Client: What is the target, and where does the binder sit on it?

Consultant: It is an AlpA family phage regulatory protein from Alteromonadales. The site spans helices, strands and loops, with several basic side chains and an exposed tryptophan. All structures and binding changes here are computed predictions, with no measurement behind them.

Client: The target sequence is: MNYKEPTQVQRAKILAASNETETLCHEKEHREITKVSSPTWWRWQHQGKALPNKIKLSSNRSAWRKSSLLWFIHLLESTQKVE

The starting design, a 94-residue minibinder, is: PSLKELNKVLDDFLENIRNYLKEKGDSAEIEPSSPEFGYMKILIKEFGLTAEQIIELLMEKVEKNYSDEDQDGMIDFLGKLYPKFIEHEKKLNQ

Computed backbone of the complex, before any changes:
């Protein structure tokens, strides 16, 4: 799967389909949404896998847009169905 | 080595990381002489853990035992350590 950040239209669609609003997700919520452990996610990142963008809020704070995480999961599910 | 001793080392390691991040903030860096590598050697040599197991155990403890506010920075820092721990483990296994 070759992840790319969704367009604004795609973000609105995935949020509506999930009955969610756009928020920033810190580490705990990221794990709750993706169901991927922190070490697995970091391993993918160092292997060069294309992943949702992480937004740096400060040196010790970061987050992802919820729509990006939902879109990532949507793409994983769609790839599995095509196969 | 006992499970109690292992948990003490892991807890000390994480508290050292938390305090370092609180002290340095934007200036926090991973240096070759950093105490994190000392903890890693103990965990590998005395407890027989792999670098991957060490990072997984530390991240799991952060998830369970640290505030939401602390987790972002601590997980981020552990993630930056991850490739360095893997590299060090390879040298030890040669």
């Amino acid at each position: 799967m070759n992840y790319k950040e969704p367009t604004q239209v795609q973000r609105a669609k995935i949020l509506a389909a999930s009955n969610e609003t756009e928020t920033l997700c810190h580490e705990k919520e990221h794990r709750e949404i993706t169901k991927v452990s922190s070490p697995t996610w970091w391993r993918w990142q160092h292997q060069g896998k294309a992943l949702p963008n992480k937004i740096k809020l400060s040196s010790n704070r970061s987050a992802w847009r919820k729509s990006s995480l939902l879109w990532f999961i949507h793409l994983l599910e769609s790839t599995q169905k095509v196969e | 080595p006992s499970l109690k001793e292992l948990n003490k080392v892991l807890d000390d390691f994480l508290e050292n990381i938390r305090n370092y991040l609180k002290e340095k903030g934007d200036s926090a860096e991973i240096e070759p002489s950093s105490p994190e590598f000392g903890y890693m050697k103990i965990l590998i040599k005395e407890f027989g853990l792999t670098a991957e197991q060490i990072i997984e155990l530390l991240m799991e403890k952060v998830e369970k035992n640290y505030s939401d506010e602390d987790q972002d920075g601590m997980i981020d820092f552990l993630g930056k350590l991850y490739p360095k721990f893997i590299e060090h483990e390879k040298k030890l296994n040669q």

The binder's helix 3 has Glu52 forming a salt bridge with target Arg43, and Met59 lying against target Ser38, Pro39 and Trp42. Does the Glu52→Gln, Met59→Glu variant show enhanced predicted affinity over the start?

Consultant: No, greatly diminished. There is no reliable pose to read contacts from. Putting a charge against proline and tryptophan is plausibly costly, but so is removing a salt bridge.

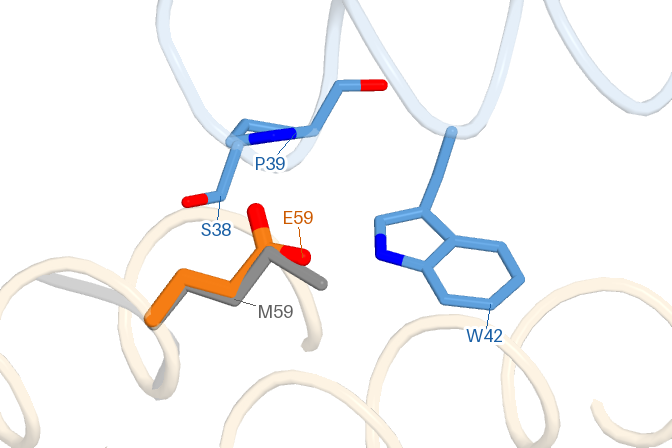
Met59→Glu laid onto the earlier pose, with the old side chain gray, the new one orange, and target Ser38, Pro39 and Trp42 blue. Here and below, any dashes link polar atoms that lie close in one sampled model; the text goes by what most predictions agree on, which may be fewer bonds.

Client: Binder Leu21, in helix 1, hydrogen-bonds through its backbone to target Asn60. Would Leu21→Ile tighten or loosen the grip?

Consultant: Neither, the prediction suggests, so the start remains the running best. Ile21 has no lasting contact, but binder Gly25 picks up a backbone bond to target Asn60. The gains and losses around the interface may cancel.

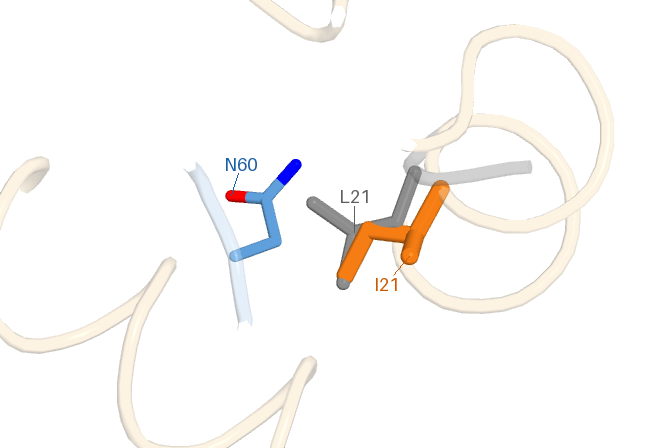
Leu21→Ile, with target Asn60.

Client: In helix 3, Glu56 rests on target Pro39, and Glu63 lies against target Arg31 in a salt bridge. Do Glu56→Met and Glu63→Tyr undermine what the running best does well?

Consultant: Yes, they severely undermine predicted binding, and the binder cannot be placed with confidence. Removing two acids that face a basic surface is a likely cause, though their shares are unknown.

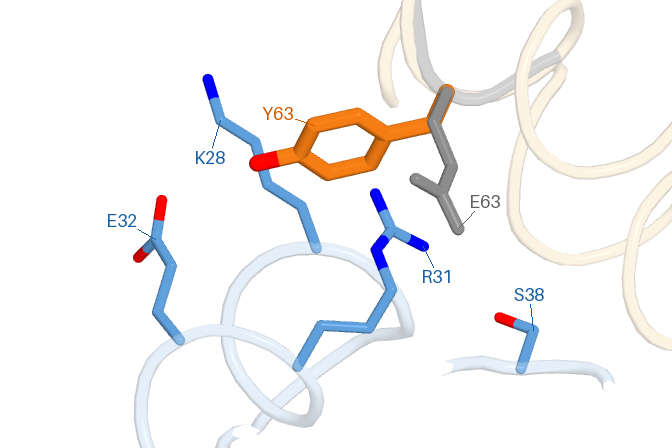
Glu63→Tyr laid onto the earlier pose, with target Lys28, Arg31, Glu32 and Ser38.

Client: Binder Glu52 pairs with target Arg43, while Asp72, in helix 4, bonds to the target's His26, Arg61 and Glu27 backbone. Is Glu52→Trp with Asp72→Ser harmful or helpful?

Consultant: Very harmful, by the prediction, with no trustworthy pose. Serine is probably unable to maintain the aspartate's network, being short and neutral, but the bulky tryptophan could also be responsible.

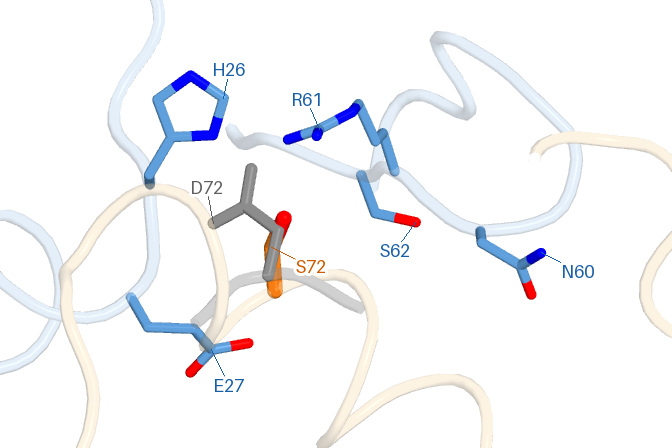
Asp72→Ser, with target His26, Glu27, Asn60, Arg61 and Ser62.

Client: Binder Glu60, in helix 3, has no regular partner on the target. Does the Glu60→Asp variant show enhanced affinity?

Consultant: Yes, predicted affinity is enhanced, and this becomes the running best. Asp60 only grazes target Pro39. Binder Glu52 trades target Arg43 for His46, binder Glu56 and Asp68 settle against target Trp42 and Lys28 respectively, and binder Ile75 leaves target Ser38. The benefit may come from a small shift in seating.

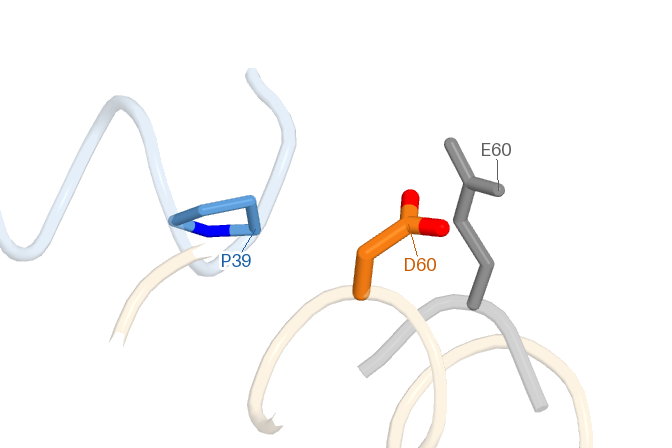
Glu60→Asp, with target Pro39.

Client: Binder Glu63 now bonds to target Arg31 and Ser38, and Gly79, in helix 4, just brushes target Trp42. Would Glu63→Asp with Gly79→Pro tighten or loosen the grip?

Consultant: Tighten it, as modelled, and both swaps carry forward. Asp63 keeps those bonds and also nestles against target Ser38, while Pro79 lies on target Trp42. A shorter acid may fit more snugly, and proline offers the indole a nonpolar surface, but neither can take sole credit.

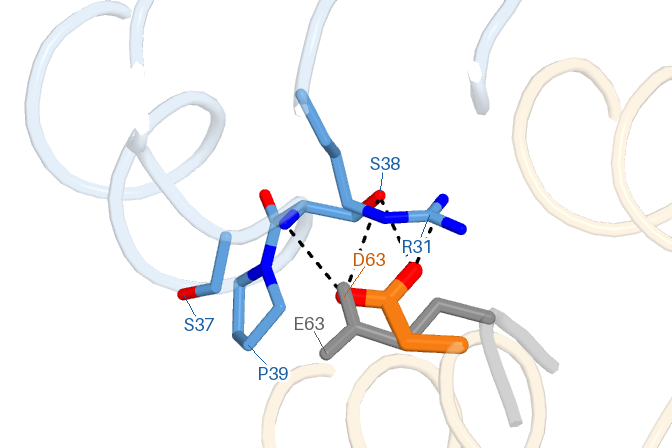
Glu63→Asp, with target Arg31, Ser37, Ser38 and Pro39.

Client: Binder Asp63 holds target Arg31 and Ser38, and Lys80, in helix 4, hydrogen-bonds to the target's Asn60 and Ser59 backbone. Do Asp63→Glu and Lys80→Glu undermine the running best?

Consultant: Yes, predicted binding falls sharply. Glu63 retains the salt bridge and hydrogen bonds, whereas Glu80 loses steady contact, and the binder's loop sheds bonds to target Ser58 and Asn60. That points toward the charge reversal at 80, without isolating it.

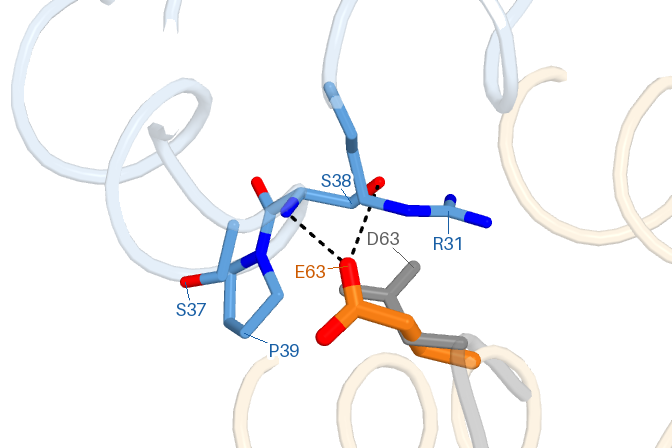
Asp63→Glu, with target Arg31, Ser37, Ser38 and Pro39.

Client: Binder Glu56 lies across target Pro39 and Trp42 and pairs with Arg43. Ile75, in helix 4, sits against target Glu27 and Ser38. Is Glu56→Asp with Ile75→Thr harmful or helpful?

Consultant: Markedly harmful to computed binding. Asp56 keeps the salt bridge but loses the packing; Thr75 hydrogen-bonds to target Glu27 but leaves Ser38. Polar contacts apparently fail to replace what the larger side chains cover.

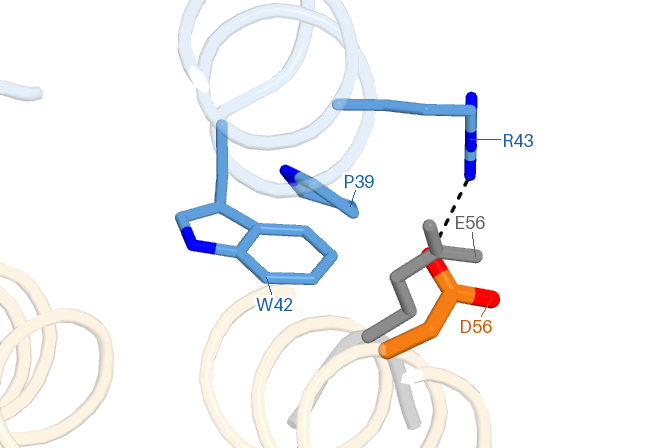
Glu56→Asp, with target Pro39, Trp42 and Arg43.

Client: In helix 4, Asp68 forms a salt bridge with target Lys28, and Gln71 hydrogen-bonds to target Arg31. Does the Asp68→Asn, Gln71→Trp variant show enhanced affinity?

Consultant: No, expected affinity is much diminished, and no dependable pose emerges. The missing charge, the loss of glutamine's amide or tryptophan's bulk could each contribute.

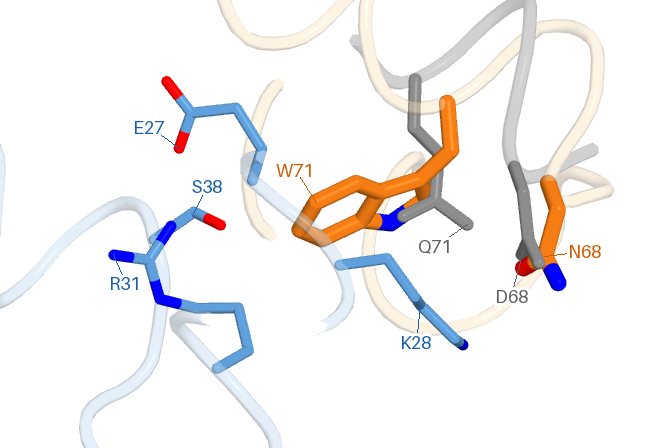
Gln71→Trp and Asp68→Asn, with target Glu27, Lys28, Arg31 and Ser38.

Client: Ser27, in a binder loop, makes no sustained contact. Would Ser27→Lys tighten or loosen the grip?

Consultant: Loosen it, according to the prediction. Lys27 finds no partner either, so the contacts do not explain the drop.

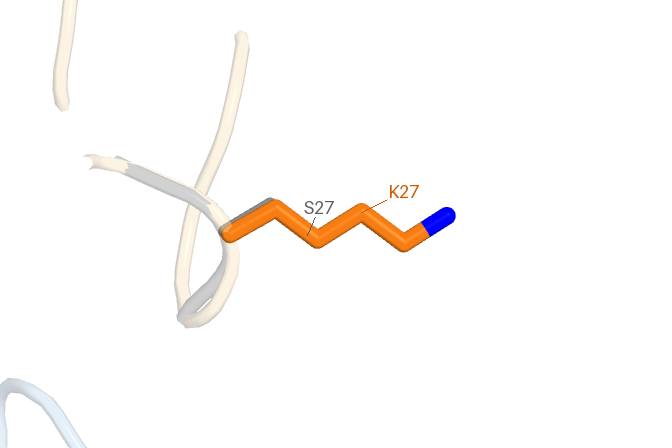
Ser27→Lys, with no target residue close enough to draw.

Client: Binder Asp63 packs against and bonds to target Arg31 and Ser38. Does Asp63→Ser undermine what the running best does well?

Consultant: Yes, it undermines predicted binding. Ser63 scarcely reaches target Arg31, its bonds to target Ser38 are gone, and binder Met59 comes off that serine too. This lone swap suggests that the carboxylate ties both target residues to helix 3.

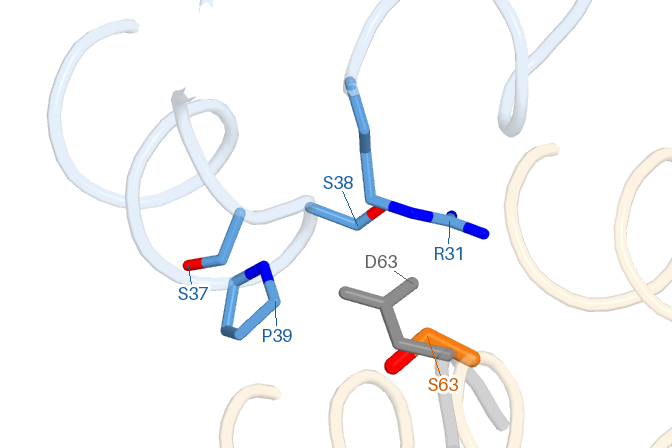
Asp63→Ser, with target Arg31, Ser37, Ser38 and Pro39.

Client: Binder Met59 fits against target Ser38, Pro39 and Trp42. Is Met59→Phe harmful or helpful?

Consultant: Harmful, the prediction indicates. Phe59 touches the same residues, while the binder's loop contacts rearrange. A rigid ring may follow this surface less well than flexible methionine, though the contacts alone do not settle it.

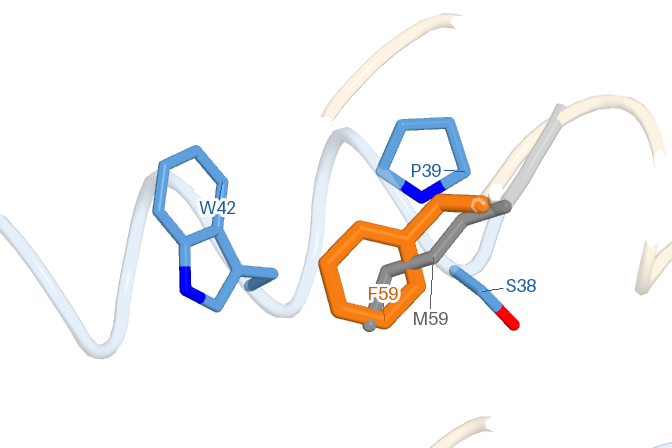
Met59→Phe, with target Ser38, Pro39 and Trp42.

Client: Binder Gln71 has its hydrogen bond to target Arg31. Does the Gln71→Ile variant show enhanced affinity?

Consultant: No, predicted affinity is greatly diminished. Ile71 leans on target Glu27, but its side chain cannot accept a hydrogen bond from the arginine. The amide seems important, which also fits the earlier variant carrying tryptophan here.

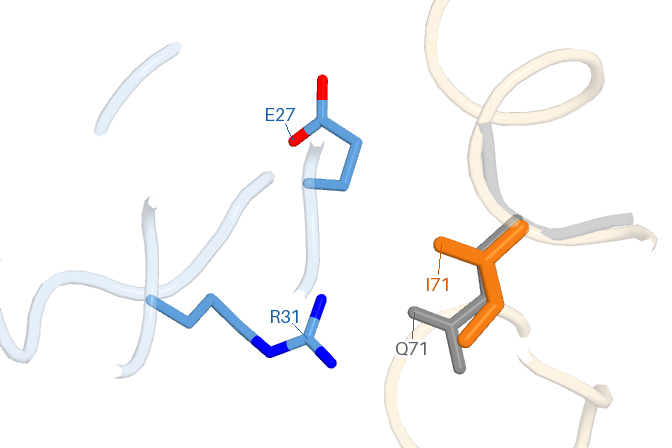
Gln71→Ile, with target Glu27 and Arg31.

Client: Ala28, in the binder's loop, skims target Asn60, and binder Asp72 touches target His26 and bonds to the Glu27 backbone. Would Ala28→Tyr with Asp72→Glu tighten or loosen the grip?

Consultant: Loosen it greatly, as computed. Tyr28 still only skims target Asn60; Glu72 stays on target His26 but loses the backbone bond. The extra carbon may misplace the carboxylate, although tyrosine cannot be cleared of blame.

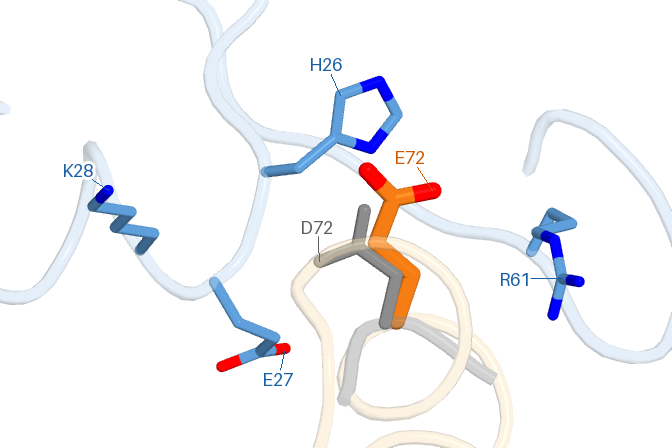
Asp72→Glu, with target His26, Glu27, Lys28 and Arg61.

Client: In the running best, neither Glu46 in helix 2 nor Pro83 in helix 4 consistently touches the target. Do Glu46→Asn and Pro83→Asp undermine that design?

Consultant: No, they build on it: predicted binding improves, and both carry forward. Neither new residue makes steady contact, so there is no direct explanation. Elsewhere, binder Asp26 exchanges hydrogen bonds to target Ser58 and Asn60 for a salt bridge with Lys56, and the backbones of binder Leu21 and Asp63 bond to target Asn60 and Arg31 respectively. Removing a proline might relax helix 4, but the swaps come only as a pair.

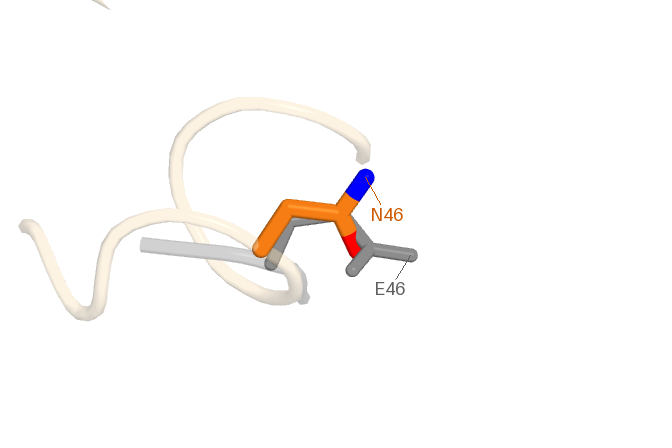
Glu46→Asn, with no target residue close enough to draw.

Client: Binder Leu21 again has its backbone bond to target Asn60, and binder Asp63 holds target Arg31 and Ser38. Is Leu21→Glu with Asp63→Ser harmful or helpful?

Consultant: Harmful, as modelled. Glu21 hardly meets target Ser59 and Asn60, and Ser63 touches target Arg31 without bonding. Serine at 63 already lowers predicted binding by itself, so it may account for much of this.

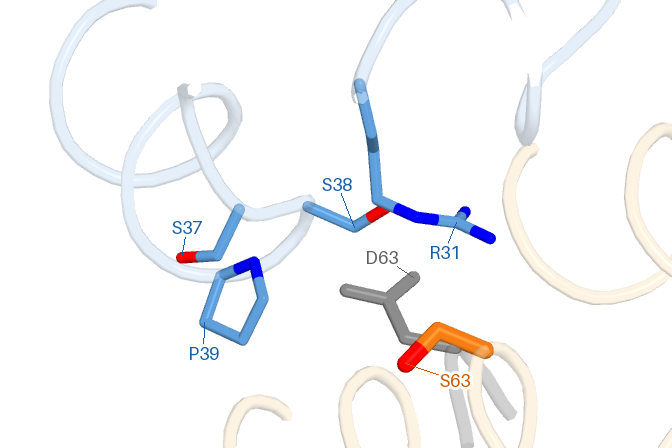
Asp63→Ser, with target Arg31, Ser37, Ser38 and Pro39.

Client: Asp26, in the binder's loop, pairs with target Lys56 and rests on target Ser59, with a backbone bond to it. Does the Asp26→Glu variant show enhanced affinity?

Consultant: No, predicted affinity is diminished. Glu26 gives up those contacts for a backbone bond to target Asn60, which binder Leu21 loses. With charge unchanged, length appears to matter in this loop.

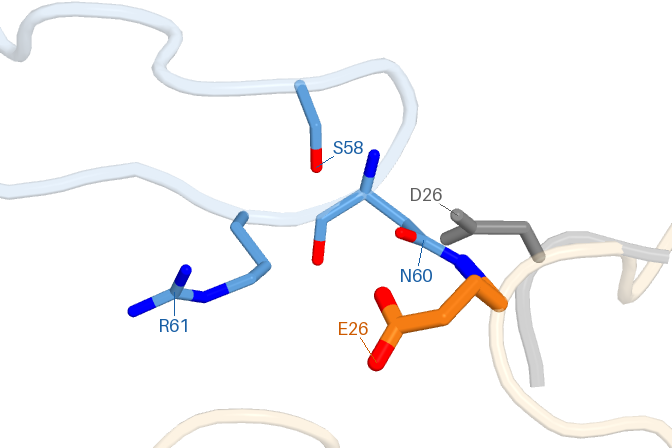
Asp26→Glu with the old binder laid onto the new pose, beside target Ser58, Asn60 and Arg61.

Client: Binder Asp68 now just rests against target Lys28. Would Asp68→Glu tighten or loosen the grip?

Consultant: Neither, likely: predicted binding is comparable, so Asp68 stays. Glu68 adds a salt bridge with that lysine, perhaps offset by the cost of restraining and desolvating a longer side chain.

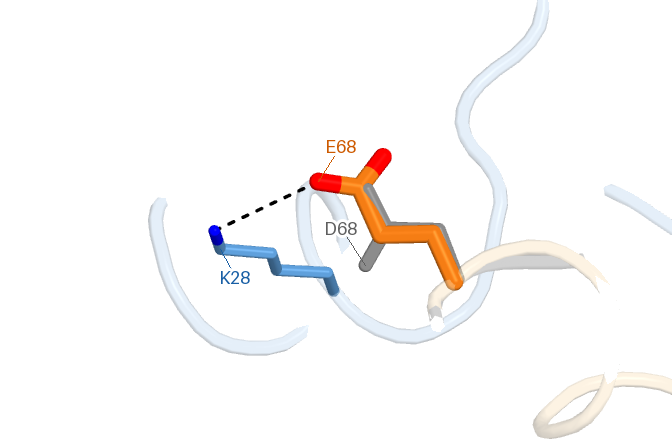
Asp68→Glu, with target Lys28.

Client: Which design is best overall?

Consultant: The one carrying Glu46→Asn, Glu60→Asp, Glu63→Asp, Gly79→Pro and Pro83→Asp. It is predicted to bind far better than the start, with a confidently modelled interface. Its sequence is: PSLKELNKVLDDFLENIRNYLKEKGDSAEIEPSSPEFGYMKILIKNFGLTAEQIIELLMDKVDKNYSDEDQDGMIDFLPKLYDKFIEHEKKLNQ

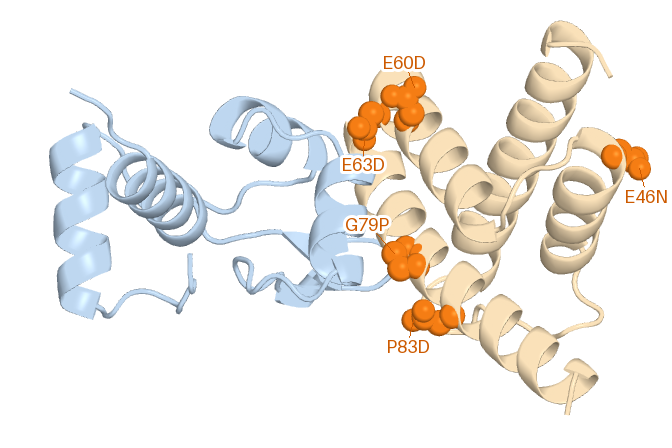
The whole final complex, with the target pale blue, the binder pale orange and the side chains that differ from the start as orange spheres.

Client: What does this target want from a binder?

Consultant: The predictions favor close packing around target Pro39 and Trp42, flanked by acids that meet its basic residues. On the binder, flexible Met59 and the long side chain of Glu56 cover both, with Glu56 also reaching target Arg43. Binder Glu52, Ile55, Pro79 and Tyr82 surround the tryptophan, and nonpolar Ile75 lies against target Glu27 and Ser38.

For polar contacts, they favor an acid at binder position 63 for target Arg31 and Ser38, and glutamine at 71 for the same arginine. Short aspartates at binder positions 26, 72 and 76 pair with target Lys56, Arg61 and Lys54 respectively, while the backbones of binder Leu21 and Gly73 hold target Asn60. No swap tests positions 55, 73, 76 or 82, and position 68 accepts either acid.

Single swaps in the binder argue against serine at 63, isoleucine at 71, phenylalanine at 59, glutamate at 26 and lysine at 27. Paired swaps, less conclusively, warn against charging 59, shortening 56 and 75, altering Asp72 or reversing the charge at 80. Above all, the predictions favor matching an acid's reach as well as its charge to the target residue it faces.